# Tuning a nanobody against a TusA family sulfurtransferase

The target, a sulfurtransferase TusA family protein from Planctomycetales: MTSETLDCQGMSCPMPIVEITKKVKSMESGQTLEVLATDLAFKLDVEAWSRRTGNELMSFDDGEIKKAIIQIT

The starting nanobody: QVQLQESGGGLVQPGGSLRLSCAASGSTSNIIGMGWYRQPPGKQREWVATIIEGIIELYADSVKGRFAISRDNAKNTVYLQMNDLKPEDTAVYYCNAFDDEHISWGQGTQVTVSS

Structure prediction before any mutation:
């Protein structure tokens, strides 16, 4: 498995999810993506994205800088 | 390369409904998502709703529960169903579409909510 990082800090809705969707198109099943964001809605948005796309939200750290770990399926 | 044409704007009373449409033409196979922004009088353009890959619906807090975005993939058209309209929803509504590198914008359609 390989890890990739996507920095969405400073972006507002819907841009972090847009960028995740774009990035995932270049990734393969089994890879992981770490996403950094600061938007307050990011947790709810990425959870919805995970449910709708079937990619797994492995973890979410809801600190000052929010960090999601997504596994591509 | 994507052209966007909005329609469906108009004058409506508070509590009323409108449905906006945005038809995409041109190189539409690369579109990742489509959405709606609005510009209230004298204010900056603000995000309203986005639908990503036809299935992921995202909404601004001010419209959640009142507006619904959807896409008809066969027609390359996105819709915004606006219910329980309020005077503060008055704005020019702009459709956009985005792919990997570019955002395309429509010309806008006026929505006015007034008694």
């Amino acid at each position: 498995m390989t890890s990739e990082t996507l920095d969405c800090q400073g972006m507002s809705c819907p841009m972090p999810i847009v960028e995740i969707t774009k990035k995932v198109k270049s990734m393969e099943s089994g890879q992981t993506l770490e996403v950094l964001a600061t938007d307050l809605a990011f947790k709810l948005d990425v959870e919805a994205w995970s449910r709708r796309t079937g990619n797994e939200l492995m973890s979410f750290d809801d600190g000052e800088i929010k960090k999601a770990i997504i596994q591509i399926t | 390369q994507v052209q966007l044409q909005e329609s469906g704007g108009g004058l409506v009373q508070p509590g009323g409904s409108l449905r906006l449409s945005c038809a995409a033409s041109g190189s539409t196979s690369n579109i990742i998502g489509m959405g709606w922004y609005r510009q209230p009088p004298g204010k900056q353009r603000e995000w309203v709703a986005t639908i990503i890959e036809g299935i992921i619906e995202l909404y601004a807090d001010s419209v959640k529960g009142r507006f619904a975005i959807s896409r008809d993939n066969a027609k390359n058209t996105v819709y915004l169903q606006m219910n329980d309209l309020k005077p503060e929803d008055t704005a020019v509504y702009y459709c956009n579409a985005f792919d990997d590198e570019h955002i395309s914008w429509g010309q806008g359609t006026q929505v006015t909510v007034s008694s």

The site on the target ran from a loop carrying Cys13 and Pro14 into a helix with hydrophobic Ile17 and Val18, followed by Thr21, Lys22 and Lys25. Another helical stretch supplied Asp45, Trp49 and Arg52. The nanobody laid CDR2 across both helices and set framework Trp47 against the loop, while CDR1 and CDR3 met the helix bearing the lysines.

All structures and outcomes here are computed predictions, not laboratory measurements. Residues are numbered sequentially along each chain rather than by an antibody scheme. Each candidate was made by mutating the baseline, the best nanobody up to that point.

## 1. F98E + D100L

This pair of CDR3 mutations was computed to be favorable and became the baseline. The binder's Phe98 had rested on target Val18. Glu98 kept that contact and added a salt bridge to target Lys22, though it sat near the like charge of target Glu19. Binder position 100 traded a backbone hydrogen bond with Lys22 for leucine packing against it. Either change could have supplied the gain.

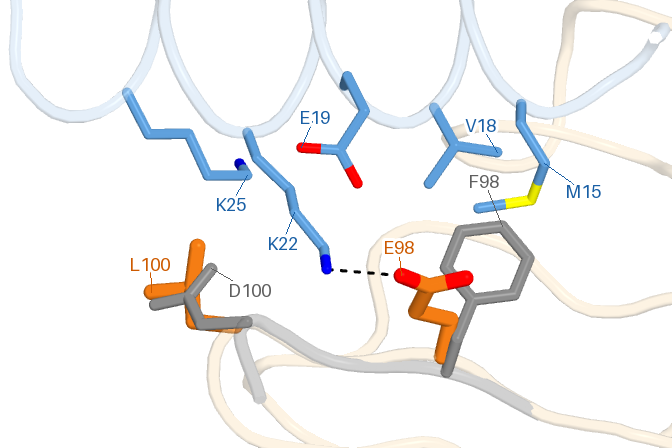
F98E + D100L, with old side chains in gray, new ones in orange and target residues, including Val18, Glu19 and Lys22, in blue. These views use one predicted model apiece and draw its polar contacts as dashes; only those that persist from model to model count as bonds in the text.

## 2. I32V

Shortening this CDR1 side chain with I32V was computed to be neutral, so the baseline stood. Valine reached the same target residues as isoleucine (Thr21, Lys22 and Lys25), suggesting that the extra carbon added little.

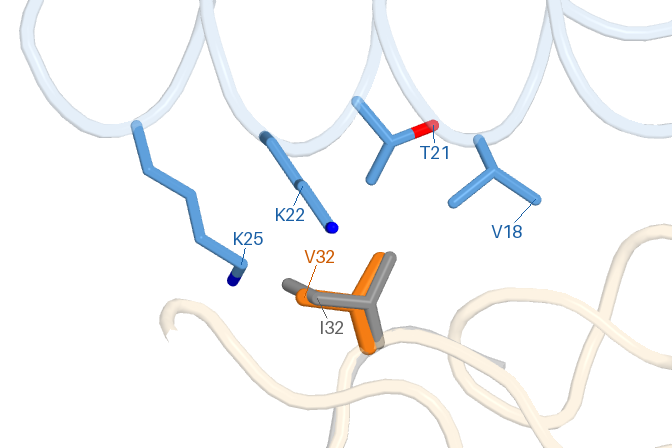
I32V beside target Val18, Thr21, Lys22 and Lys25.

## 3. I56L

In CDR2, I56L came out favorable and was carried forward. Isoleucine had touched target Trp49 and Arg52, whereas leucine lay against Ala48 and Trp49. Nearby, binder Ile55 gained target Thr53, and binder Ile52 lost target Val18. Leucine and isoleucine are the same size, so the benefit probably came from a branching pattern better suited to this helix.

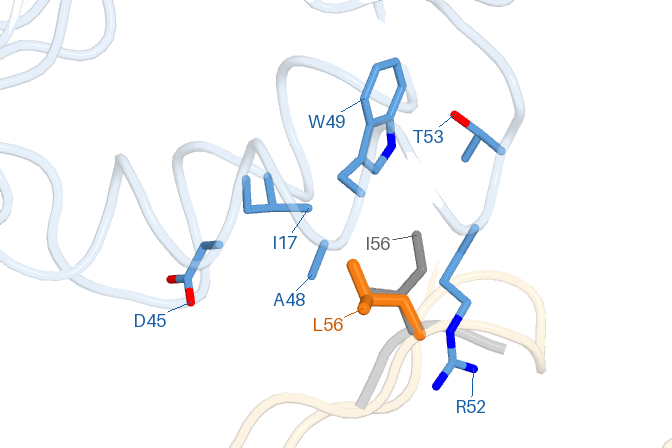
I56L with target Ala48, Trp49, Arg52 and Thr53.

## 4. E98W + D99S

The computed effect of E98W + D99S was negligible, and neither was kept. In CDR3, Trp98 gave up the salt bridge to target Lys22 but escaped the like charge of Glu19 and covered the target's Val18, Thr21 and Lys22. Those effects may have cancelled. Binder residue 99 only grazed Lys22 in either form.

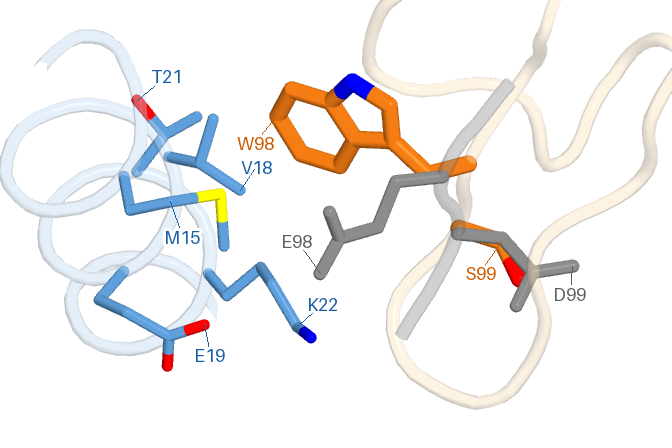
E98W + D99S near target Val18, Glu19, Thr21 and Lys22.

## 5. D99E

D99E was computed to be favorable, giving a new baseline. Where the CDR3 aspartate had merely brushed target Lys22, the glutamate variant made a backbone hydrogen bond to it. Neighboring binder Glu98 also reached target Met15 and no longer sat close to target Glu19. With the charge unchanged, a small resettling of the loop is a plausible explanation.

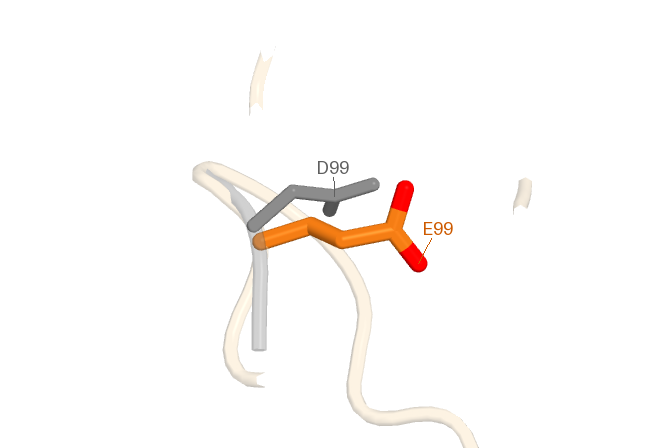
D99E on the binder, with no target residue near enough to be drawn.

## 6. L56W

The prediction for L56W was strongly unfavorable, and leucine stayed. Tryptophan retained target Ala48 and Trp49 and added Ile17 and Arg52, but its CDR2 neighbors paid for it. Binder Ile55 lost its packing against target Arg52 and Thr53, and binder Leu58 lost target Ile17. The large ring seems to have crowded out side chains that already fitted.

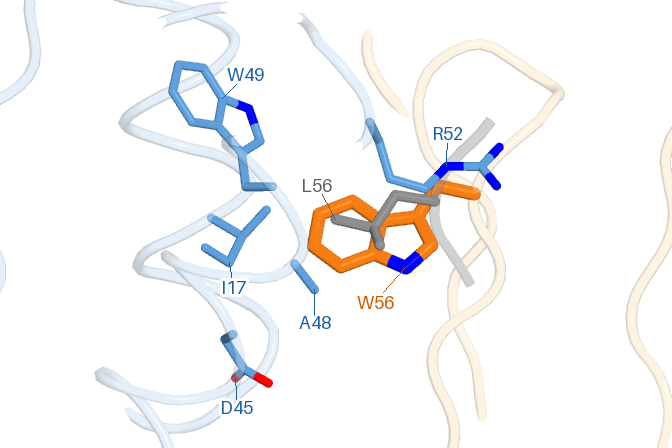
L56W among target Ile17, Ala48, Trp49 and Arg52.

## 7. L58F + L100R

Together, L58F + L100R were computed to be highly unfavorable and were dropped. In CDR2, Phe58 met the same target residues as leucine: Cys13, Pro14, Ile17 and Asp45. In CDR3, Arg100 only skimmed target Lys22 and Lys25, where leucine had packed against Lys22. A positive charge beside two lysines is a likely liability, although the bulkier Phe58 may also have contributed.

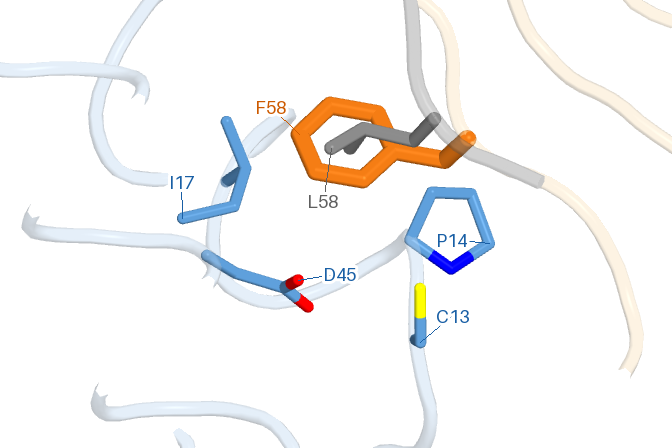
L58F against target Cys13, Pro14, Ile17 and Asp45.

## 8. I32Y + I52H

This candidate, I32Y + I52H, was markedly unfavorable in the prediction and was set aside. In the baseline, binder Ile32 lay on target Thr21 and both lysines, and binder Ile52 on target Ile17 and Thr21. The variant could not be placed reliably, so its contacts are unknown. More polar rings may fit poorly where compact aliphatic groups had sat.

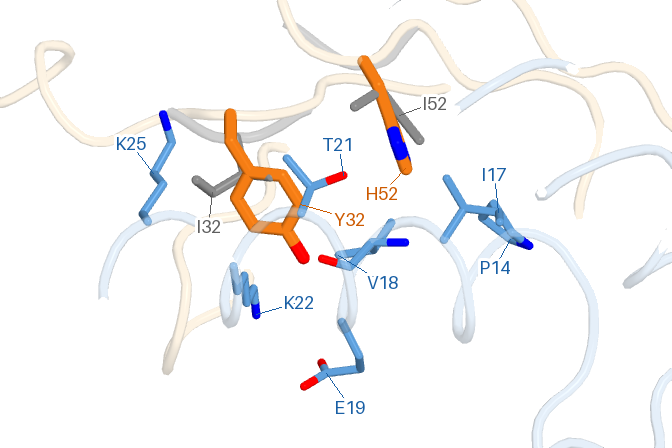
I32Y + I52H overlaid on the baseline's pose, with target Ile17, Val18, Thr21, Lys22 and Lys25.

## 9. I32V

Tried on the updated baseline, I32V again made no appreciable computed difference and was not adopted. Valine preserved the packing with target Thr21, Lys22 and Lys25, so either branched hydrophobic residue appeared to serve.

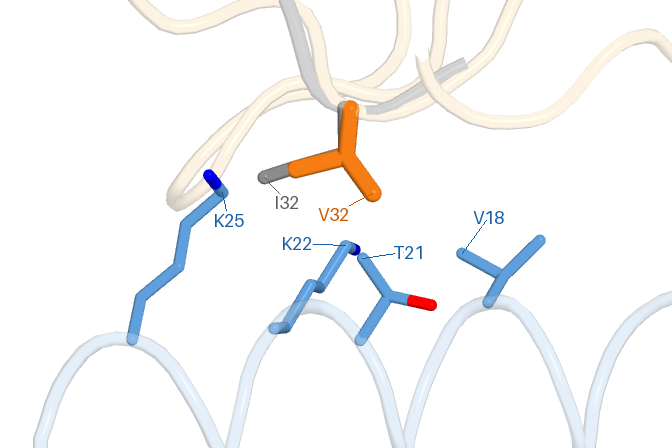
I32V facing target Val18, Thr21, Lys22 and Lys25.

## 10. I32D + L58H

I32D + L58H was computed to be very unfavorable, leaving the baseline unchanged. It replaced two hydrophobic binder residues with polar ones: Ile32 by the target's lysines, and Leu58 on the target's Cys13, Pro14, Ile17 and Asp45. No dependable model of the complex emerged, and the damage cannot be assigned to either mutation.

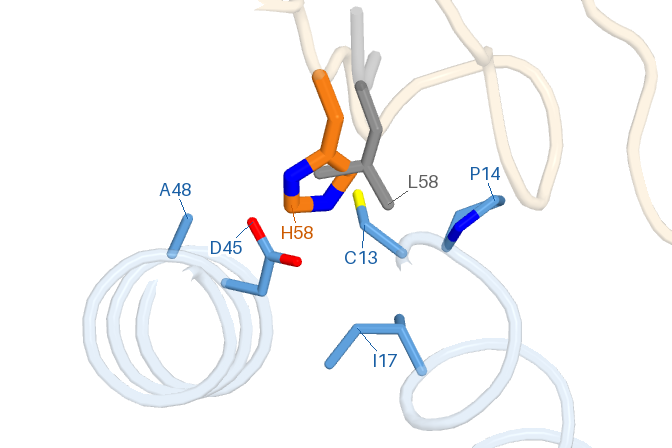
L58H with target Cys13, Pro14, Ile17 and Asp45.

## 11. I32D + T50M

A strongly unfavorable computed result also ruled out I32D + T50M. Locally, both looked reasonable. Binder Asp32 kept isoleucine's contacts and formed a salt bridge with target Lys25, while Met50 in CDR2 added target Val18 to threonine's contact with Pro14.

However, binder Glu98 lost target Met15, and binder Leu100 lost target Lys22. That loosening of CDR3, or the cost of stripping water from aspartate, may have outweighed the new contacts.

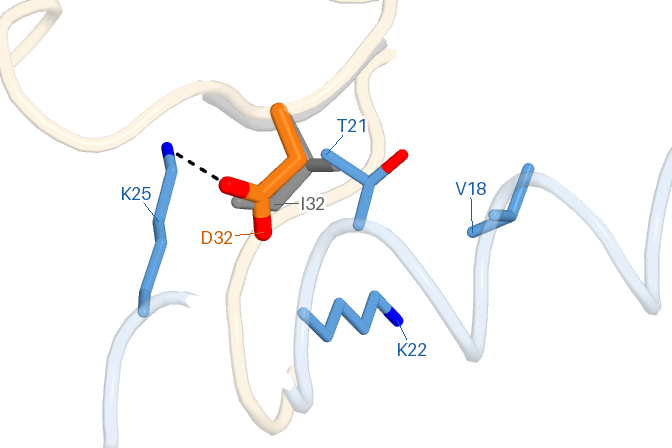
I32D next to target Val18, Thr21, Lys22 and Lys25.

## 12. I52G

Removing a CDR2 side chain with I52G was computed to be severely unfavorable, so isoleucine remained. It had covered target Ile17 and Thr21, and without it the nanobody had no trustworthy predicted placement. Glycine both removes packing surface and makes a backbone more flexible, and either could explain the result.

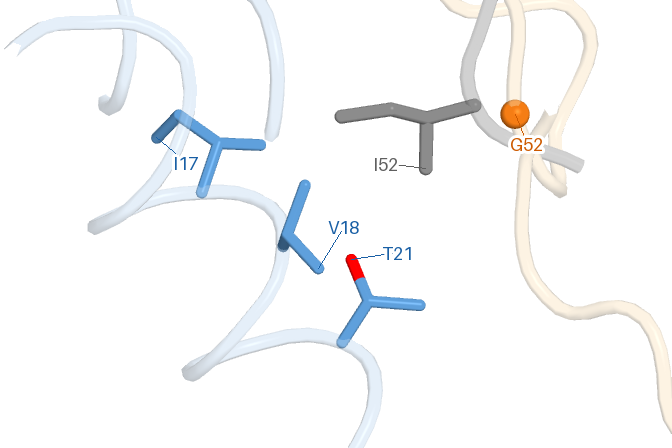
I52G opposite target Ile17, Val18 and Thr21.

## 13. E53H

E53H, also in CDR2, was unfavorable by a wide computed margin and was discarded. Binder Glu53 had leaned on target Thr21 and formed a salt bridge with target Lys25. The histidine variant's pose was uncertain, so the contacts cannot say whether losing glutamate or introducing the ring was the problem.

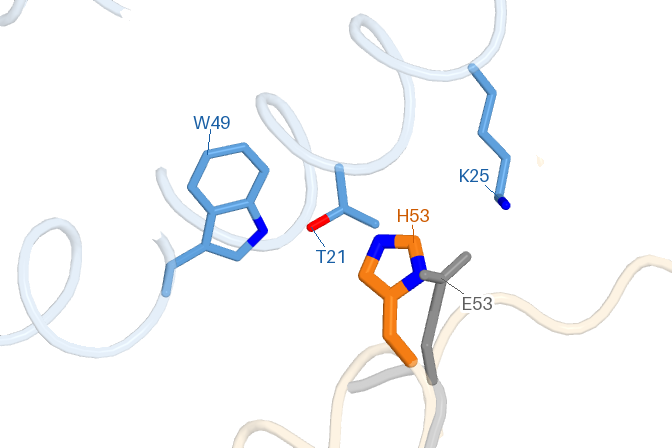
E53H superimposed on the baseline's pose, with target Thr21, Lys25 and Trp49.

## 14. I32Q + L56I

The combination I32Q + L56I was computed to be sharply unfavorable and went no further. Binder Gln32 held only target Lys25, losing Thr21 and Lys22. Restoring binder Ile56 exchanged target Ala48 for Arg52, and the contacts of binder Ile55 with target Thr53 and binder Glu98 with target Met15 disappeared. Undoing candidate 3 probably accounted for some of the loss, and thinner CDR1 packing may have added to it.

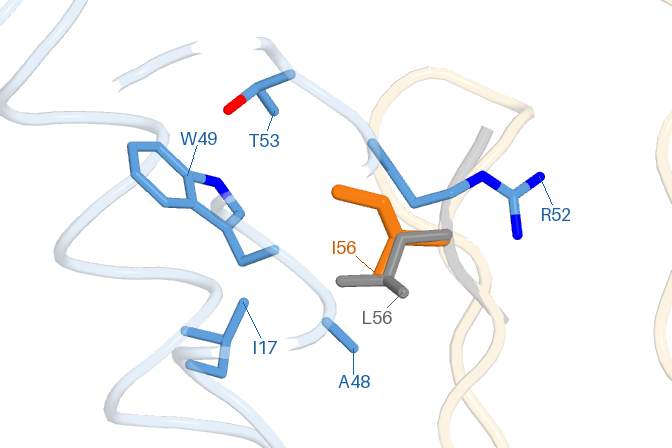
L56I alongside target Ala48, Trp49, Arg52 and Thr53.

## 15. E53L + E98F

E53L + E98F was computed to be favorable, and both entered the baseline. Binder Leu53 kept the contact with target Thr21, while the restored Phe98 spread over target Pro14 as well as Met15 and Val18. The salt bridges to target Lys25 and Lys22 were lost, along with binder Glu99's backbone hydrogen bond.

Hydrophobic packing apparently more than repaid them, perhaps because exposed salt bridges compete with water. Neither mutation was tested alone, but the result suggests that E53H suffered from more than a missing charge.

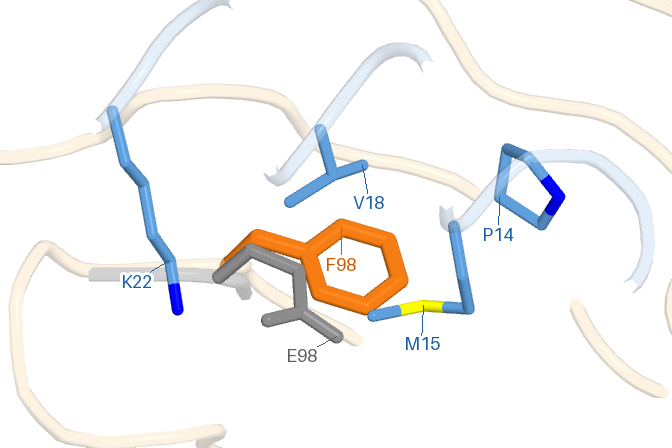
E98F with target Pro14, Met15, Val18 and Lys22.

## 16. F98V + L100P

In CDR3, F98V + L100P gave a heavily unfavorable prediction and was not retained. Binder Val98 scarcely reached target Val18, leaving the Pro14 and Met15 contacts behind. Binder Pro100 made a backbone hydrogen bond to target Lys22 but lacked leucine's packing against both lysines. Lost coverage at either position, or proline's constraint on the loop, could be responsible.

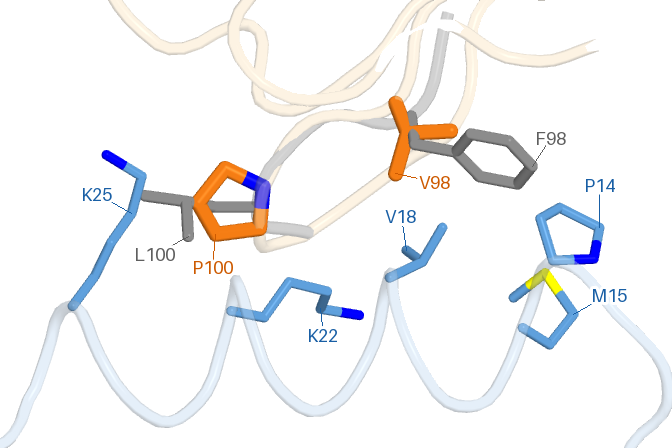
F98V + L100P near target Pro14, Met15, Val18, Lys22 and Lys25.

## 17. F98Y

F98Y was computed to be essentially neutral, and phenylalanine stayed. Tyrosine covered the same target patch of Pro14, Met15 and Val18, suggesting that the ring did the work and the hydroxyl mattered little.

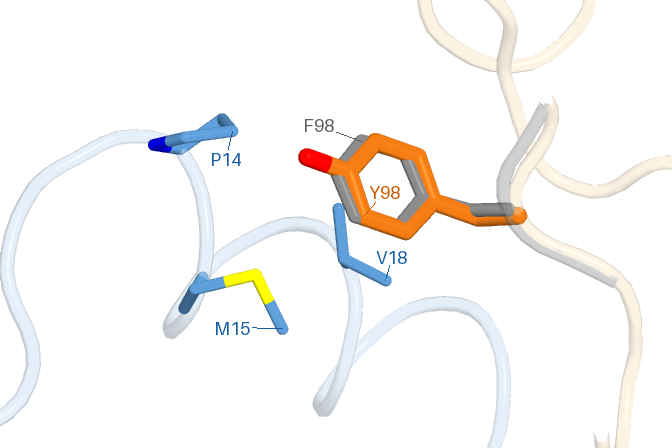
F98Y against target Pro14, Met15 and Val18.

## The resulting design

The best design carried E53L + I56L + D99E + D100L, with position 98 back at its original phenylalanine. It was computed to be far more favorable than the start, with a confidently predicted interface.

Its sequence: QVQLQESGGGLVQPGGSLRLSCAASGSTSNIIGMGWYRQPPGKQREWVATIILGILELYADSVKGRFAISRDNAKNTVYLQMNDLKPEDTAVYYCNAFELEHISWGQGTQVTVSS

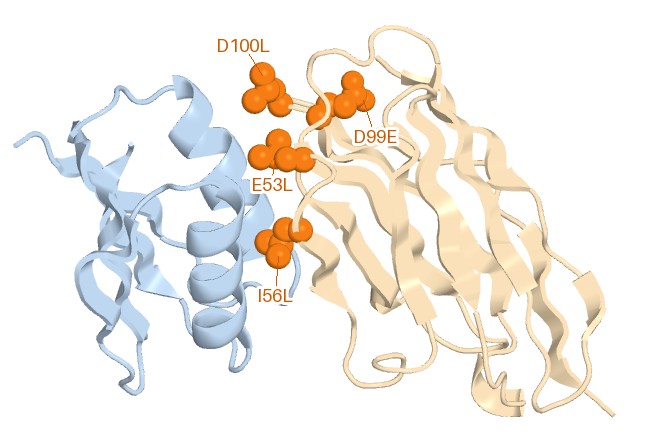
The whole final complex, with the target in pale blue, the binder in pale orange and side chains that differ from the start as orange spheres.

## What this target wants from a binder

The predictions favored a closely fitted, mostly hydrophobic surface. Binder Ile52 and Leu58, supported by Trp47 and Thr50, covered the target around Pro14, Ile17 and Val18. Against the target's Ala48 to Thr53 stretch, binder Ile55 supplied packing and a backbone hydrogen bond, and position 56 preferred leucine to isoleucine or tryptophan. Binder position 98 did equally well with phenylalanine or tyrosine over target Pro14, Met15 and Val18.

Even beside the target's lysines, the favored design used aliphatic residues: isoleucine at binder position 32, where valine also served, and leucines at 53 and 100, each introduced as part of a pair. Glutamate was preferred to aspartate at 99.

The predictions argued most directly against glycine at binder position 52, histidine at 53 and tryptophan at 56. Paired mutations also cast doubt on polar residues at 32, rings at 58, a small side chain at 98, and arginine or proline at 100. Added salt bridges or bulk were no guarantee of a predicted gain, especially when other binder residues lost their packing.